# An antibody Fv on a restriction endonuclease from Streptomyces marincola

The surface covered by the binder ran from a hydrophobic patch between helices, across the edge of a β-sheet, to the target's C-terminal tail. The target was a restriction endonuclease from Streptomyces marincola, or possibly one domain of it.

Target sequence: MVVDLFDVTGNRLIECKRSVTRQSIHAAVAQLLDHRRFLAPTPLLVVLVPGRPRDDLVNLCSSLMIEVVWPDEEGGFMSSFD

Starting Fv: VH: QVQLQQSGPGLVKPSGTLSLTCAVSGALVSDYAFWSWVRQSPGRGLEWIGGIAPLGFTFYSPSLKSRVTMSVDQPKNQFSLHLTSVTAADTAVYYCARGDPFSAYWGQGTLVTVSS VL: DIQLTQSPSSLSVSVGDRVTITCRASQAIYKRLAWYQQKPGKAPKLLLYAASKLQSGVPSRFSGSGSGTDFTLTISSLQPEDFATYYCQHLNLPWFFGGGTKVEIK

All structures and binding effects were computed, and none was measured. Numbering runs sequentially along each chain and follows no antibody scheme. Heavy-chain and light-chain residues belong to the binder. Each variant was built on, and compared with, the best design so far, called the template.

## The hydrophobic patch and its borders

Predicted affinity after heavy-chain F102V with light-chain I29V was greatly reduced. The CDR-H3 phenylalanine had rested on target M65, whereas the CDR-L1 isoleucine only grazed target L44. Both side chains became smaller, but no reliable pose emerged to show which mattered.

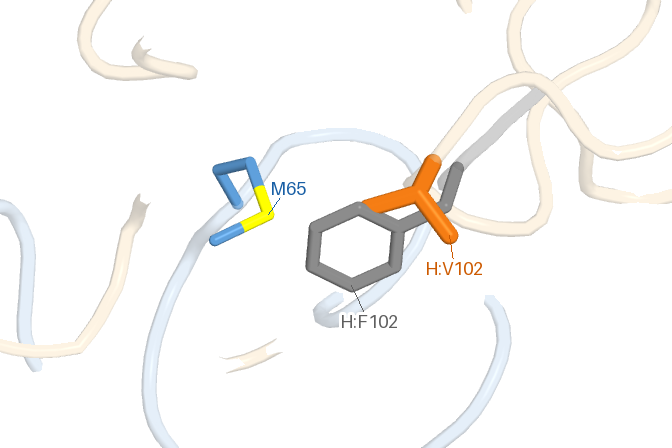
Heavy-chain F102V beside target M65, with the old side chain in gray, the new one in orange and the target in blue. The close-ups each come from a single predicted structure, whose polar contacts are dashed; the description keeps to bonds found in a majority of the models.

Heavy-chain F57L loosened the modelled hold on the target. The CDR-H2 ring had lain against target A30 and L33, while leucine merely brushed target L33 and L64. Heavy-chain L55 also lost target H26. Despite new light-chain contacts, the result suggested that this patch needed the reach and flat face of an aromatic ring.

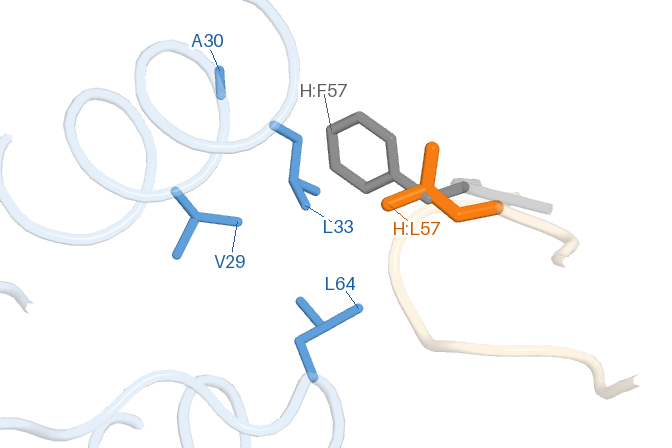
Heavy-chain F57L with target V29, A30, L33 and L64.

Modelling suggested that, upon heavy-chain F34N/F57R, the binder lost much of its affinity. No dependable pose was found. Arginine would bring a charge to the nonpolar target A30 and L33, while asparagine replaced a CDR-H1 ring that had skimmed target S63. Either edit could have been responsible.

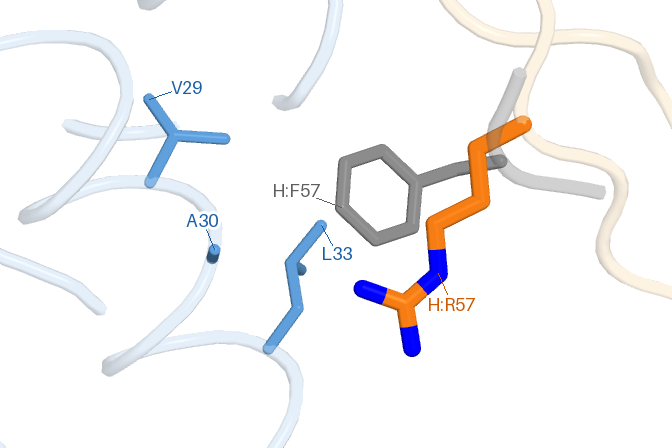
Heavy-chain F57R, overlaid on the template's pose, with target V29, A30 and L33.

The light-chain L93W form was predicted to perform far worse than the template. This CDR-L3 residue had hydrogen-bonded to target R36 through its backbone, which tryptophan could in principle also do. The bulky indole may have crowded the site, although the pose was too uncertain to tell.

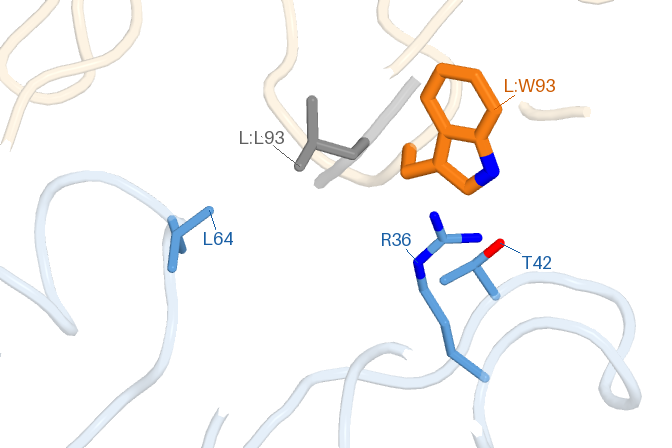
Light-chain L93W with target R36, T42 and L64.

Computed affinity after heavy-chain A33H/F102R improved. Heavy-chain residue 33 stayed in marginal contact with target S63, while the new arginine left target M65 and hydrogen-bonded to the backbone of the terminal D82. A long, positive side chain plausibly suited that acidic chain end, and heavy-chain P101 gained target F81 nearby. Neither edit could be credited alone, and both entered the template.

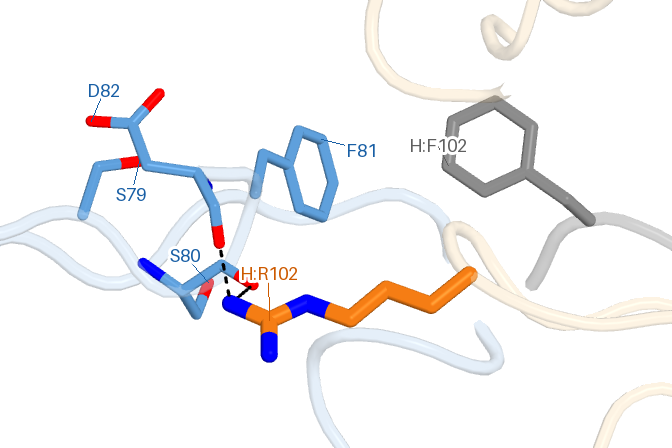
Heavy-chain F102R, with the old binder overlaid on the new pose, beside target S79, S80, F81 and D82.

## Heavy-chain loops on the target helices

With heavy-chain L55I, the predicted hold was neither tighter nor looser. Leucine in CDR-H2 had leaned on target L60, whereas its β-branched isomer found no stable partner. A new hydrogen bond from light-chain N92 to the backbone of target T42 may have compensated. The template kept leucine.

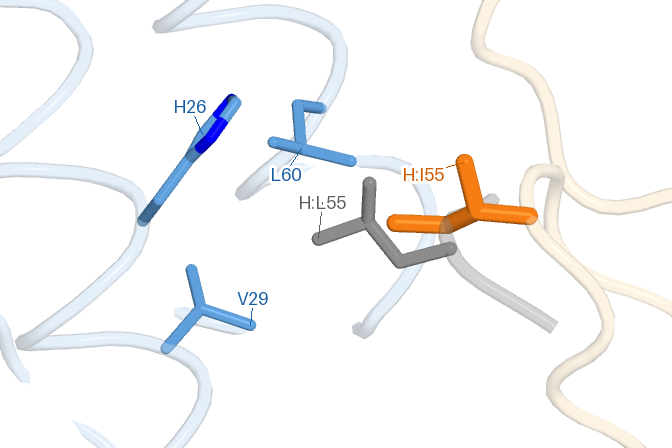
Heavy-chain L55I with target H26, V29 and L60.

Upon heavy-chain Y32M, the binder was calculated to lose a great deal of affinity. The CDR-H1 tyrosine had covered target D56, N59 and L60 and hydrogen-bonded to target R22. The variant could not be placed with confidence, but flexible methionine offered neither a ring nor a hydroxyl for this partly polar surface.

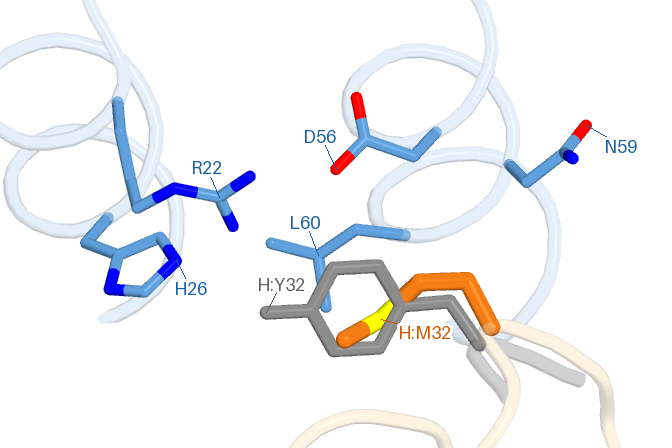
Heavy-chain Y32M, overlaid on the template's pose, with target R22, H26, D56, N59 and L60.

The heavy-chain F57Y form outperformed the template in the predictions and replaced it. Like phenylalanine in this template, tyrosine packed against target L33 and L64, and heavy-chain L55 regained target H26. The added hydroxyl had no evident partner, so the gain may have come from a subtle reseating of CDR-H2.

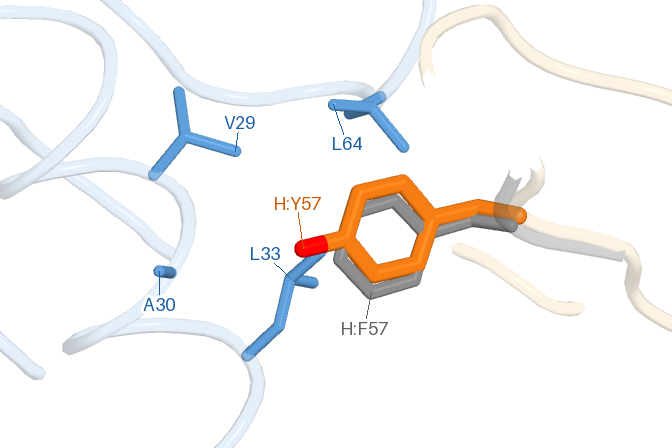
Heavy-chain F57Y with target V29, A30, L33 and L64.

Predicted affinity after heavy-chain H33T was reduced. Histidine and threonine each made only glancing contact with target S63. Elsewhere, light-chain L93 lost target L64 and heavy-chain F34 gained target M65. The effect was probably indirect, since the position's own contacts did not explain it.

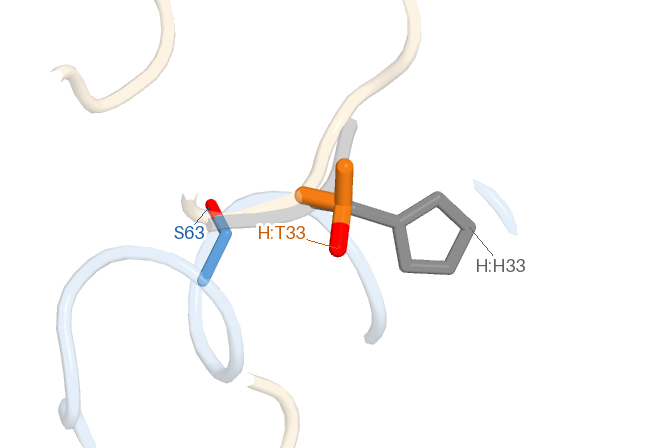
Heavy-chain H33T beside target S63.

Heavy-chain Y32L made the modelled hold much looser. Leucine still met target D56 and L60 but not N59, and heavy-chain L55 lost target H26. Tyrosine's bond to target R22 was already absent from this template. Together with the methionine result, this suggested that the ring's broad coverage of the helix mattered.

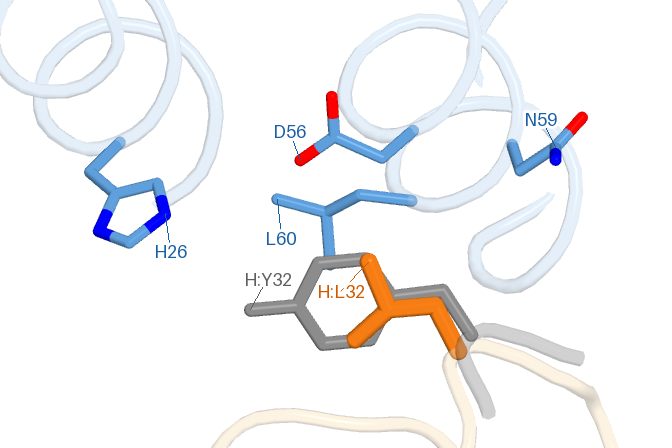
Heavy-chain Y32L with target H26, D56, N59 and L60.

## Light-chain loops and the CDR-H2 turn

Modelling indicated that, upon light-chain Y30R/N92S, the binder's affinity fell sharply. The CDR-L1 tyrosine had packed against target G10, R12 and L44, with hydrogen bonds to target D7, R12 and the G10 backbone. Arginine kept target L44 and formed a salt bridge with target E67, but placed its positive charge near target R12. In CDR-L3, the shorter serine lost asparagine's bond to the backbone of target P43 and scarcely reached L44. Repulsion and lost hydrogen bonds may both have contributed.

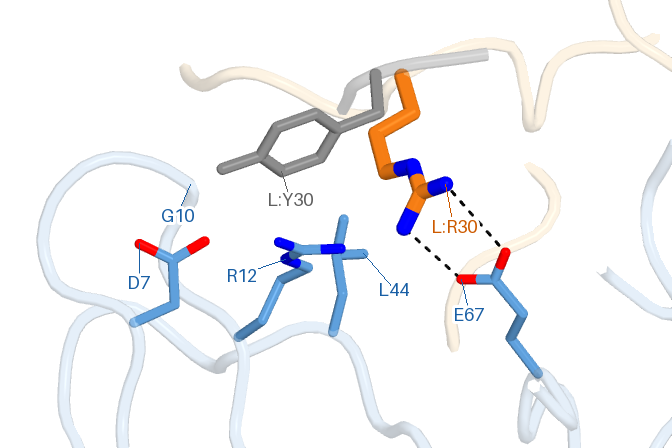
Light-chain Y30R with target D7, G10, R12, L44 and E67.

The form combining heavy-chain L55Y with light-chain L93Y was predicted to fall far short of the template. The heavy-chain leucine had touched target H26 and L60, and the light-chain leucine target L64 and M65. No credible pose remained. Crowding by larger rings would agree with the earlier tryptophan result, but the two edits could not be separated.

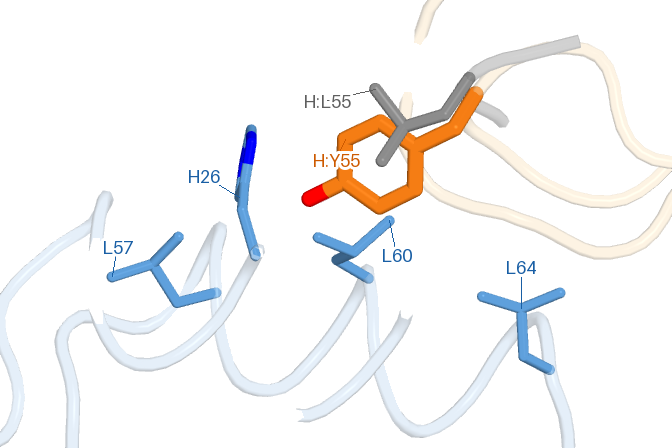
Heavy-chain L55Y, overlaid on the template's pose, with target H26, L57, L60 and L64.

Computed affinity after heavy-chain P54A rose, and the edit joined the template. Proline had packed against target L60 and S63. Alanine kept the L60 contact and formed a backbone hydrogen bond to target S63, while neighbouring heavy-chain A53 also settled against that serine. Proline lacks an amide hydrogen and restricts the backbone, so removing it probably let the turn make this bond.

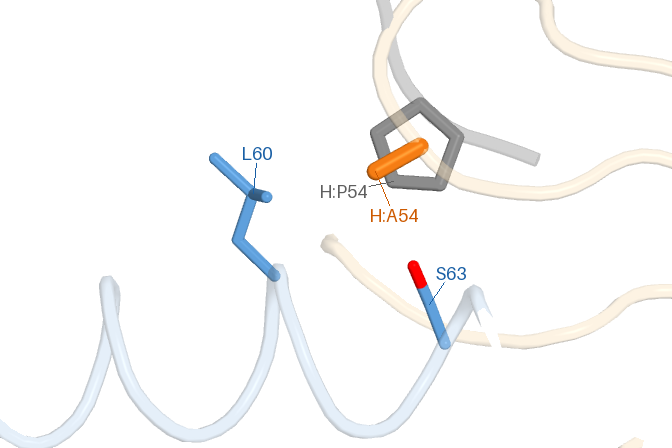
Heavy-chain P54A with target L60 and S63.

Heavy-chain Y32F/L55S greatly weakened the predicted hold. Phenylalanine kept the ring that had covered target D56, N59 and L60 but lacked the hydroxyl. Serine removed the hydrophobic side chain that had met target H26 and L60. With two edits and no trustworthy pose, the value of the tyrosine hydroxyl remained unresolved.

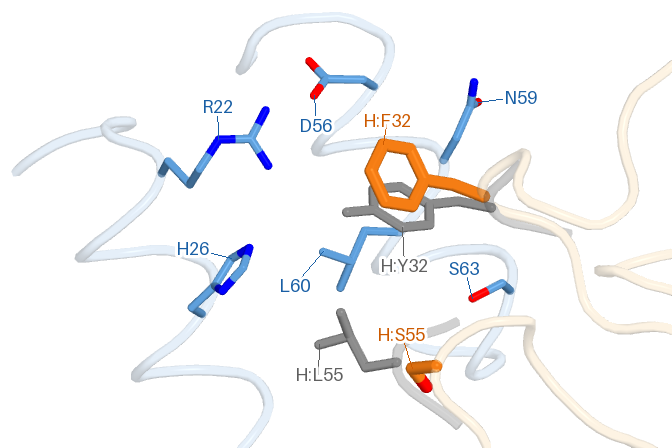
Heavy-chain Y32F/L55S, overlaid on the template's pose, with target R22, H26, D56, N59, L60 and S63.

## Around target M65 and the sheet edge

Modelling suggested that, upon heavy-chain H33T with light-chain W95P, the binder gained affinity, and both edits were carried forward. Threonine again only brushed target S63, and proline in CDR-L3 touched target M65 as tryptophan had. Light-chain L91 gained target M65 and F81 and light-chain A50 reached target D82, though heavy-chain P101 lost M65. The compact proline may have let the light chain settle closer. H33T alone had been unfavourable, which pointed toward W95P, but that was on an earlier template and proline was never tested alone.

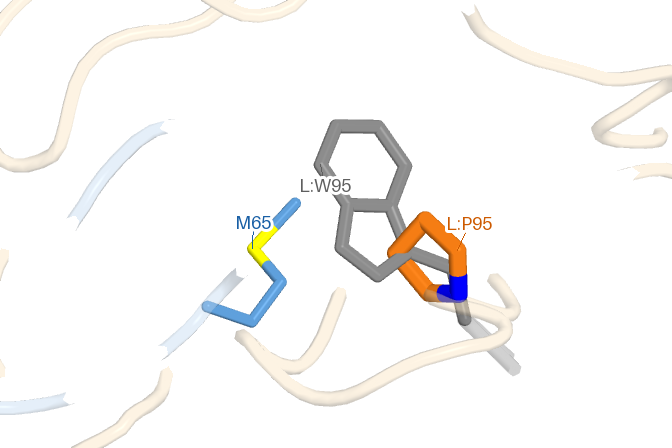
Light-chain W95P beside target M65.

The form with heavy-chain Y57L and light-chain Y30I was predicted to perform much worse than the template. Leucine once more made only faint contact with target L33 and L64. Isoleucine retained target R12 and L44 but no longer reached G10. The result fitted a preference for rings at both sites, without showing how the loss was shared.

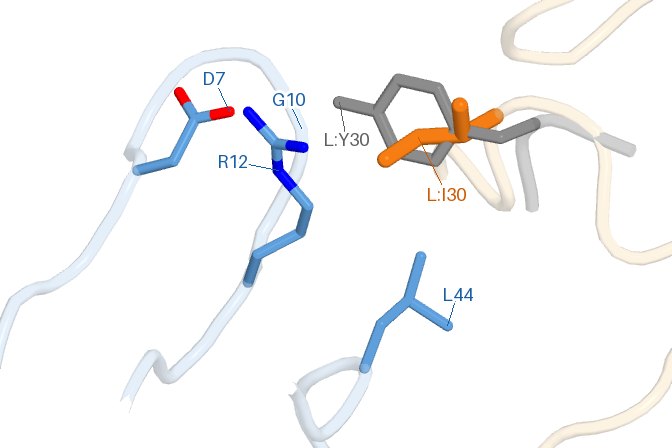
Light-chain Y30I with target D7, G10, R12 and L44.

Predicted affinity after heavy-chain F34Y with light-chain A50E dropped steeply. Tyrosine kept phenylalanine's contacts with target S63 and M65. Glutamate in CDR-L2 touched target F81 and D82, bringing a negative charge to an already acidic terminus. Heavy-chain R102 lost its bond to the backbone of target D82, and light-chain L91 lost target M65 and F81. Repulsion was a plausible cause, although the added hydroxyl could also have been costly.

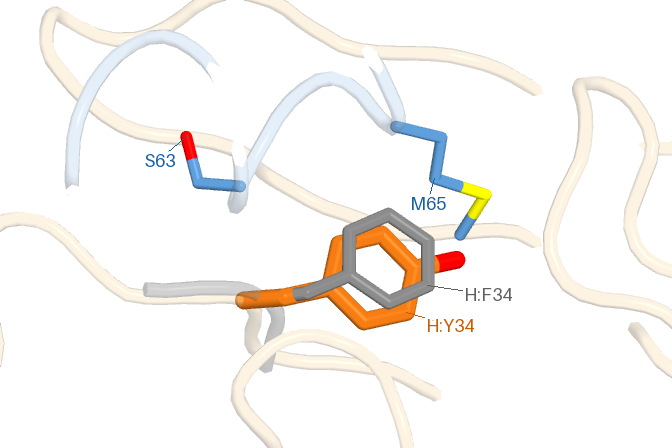
Heavy-chain F34Y with target S63 and M65.

## The assembled interface

The best design carried heavy-chain A33T/P54A/F57Y/F102R and light-chain W95P. It was predicted to bind far better than the starting Fv, with a confidently modelled interface.

Final Fv: VH: QVQLQQSGPGLVKPSGTLSLTCAVSGALVSDYTFWSWVRQSPGRGLEWIGGIAALGYTFYSPSLKSRVTMSVDQPKNQFSLHLTSVTAADTAVYYCARGDPRSAYWGQGTLVTVSS VL: DIQLTQSPSSLSVSVGDRVTITCRASQAIYKRLAWYQQKPGKAPKLLLYAASKLQSGVPSRFSGSGSGTDFTLTISSLQPEDFATYYCQHLNLPPFFGGGTKVEIK

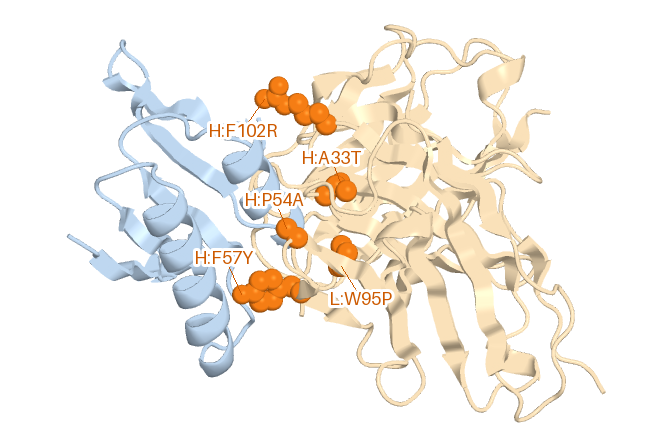
The final complex, with the target in pale blue, the binder in pale orange and side chains that differ from the start as orange spheres.

On the target's helices, the predictions favoured tyrosine at heavy-chain 32, across target D56, N59 and L60, and an aromatic ring, preferably tyrosine, at heavy-chain 57, against target L33 and L64. Between them, they favoured alanine at heavy-chain 54, with its backbone bonded to target S63, and a medium-sized aliphatic residue at heavy-chain 55.

At the sheet edge, the preferred design kept light-chain Y30 over target G10, R12 and L44, and light-chain N92 bonded to the backbone of target P43. Light-chain R32, never varied, formed a salt bridge with target E67. Nonpolar heavy-chain F34 and light-chain L91, L93 and P95 surrounded target M65, while heavy-chain R102 and the small light-chain A50 met the acidic tail. Support for several of these choices came only from paired edits.

The predictions argued against aliphatic replacements for the heavy-chain tyrosines and against bulky rings at light-chain 93. Less directly, they disfavoured charge on the hydrophobic patch, positive charge beside target R12 and negative charge beside target D82.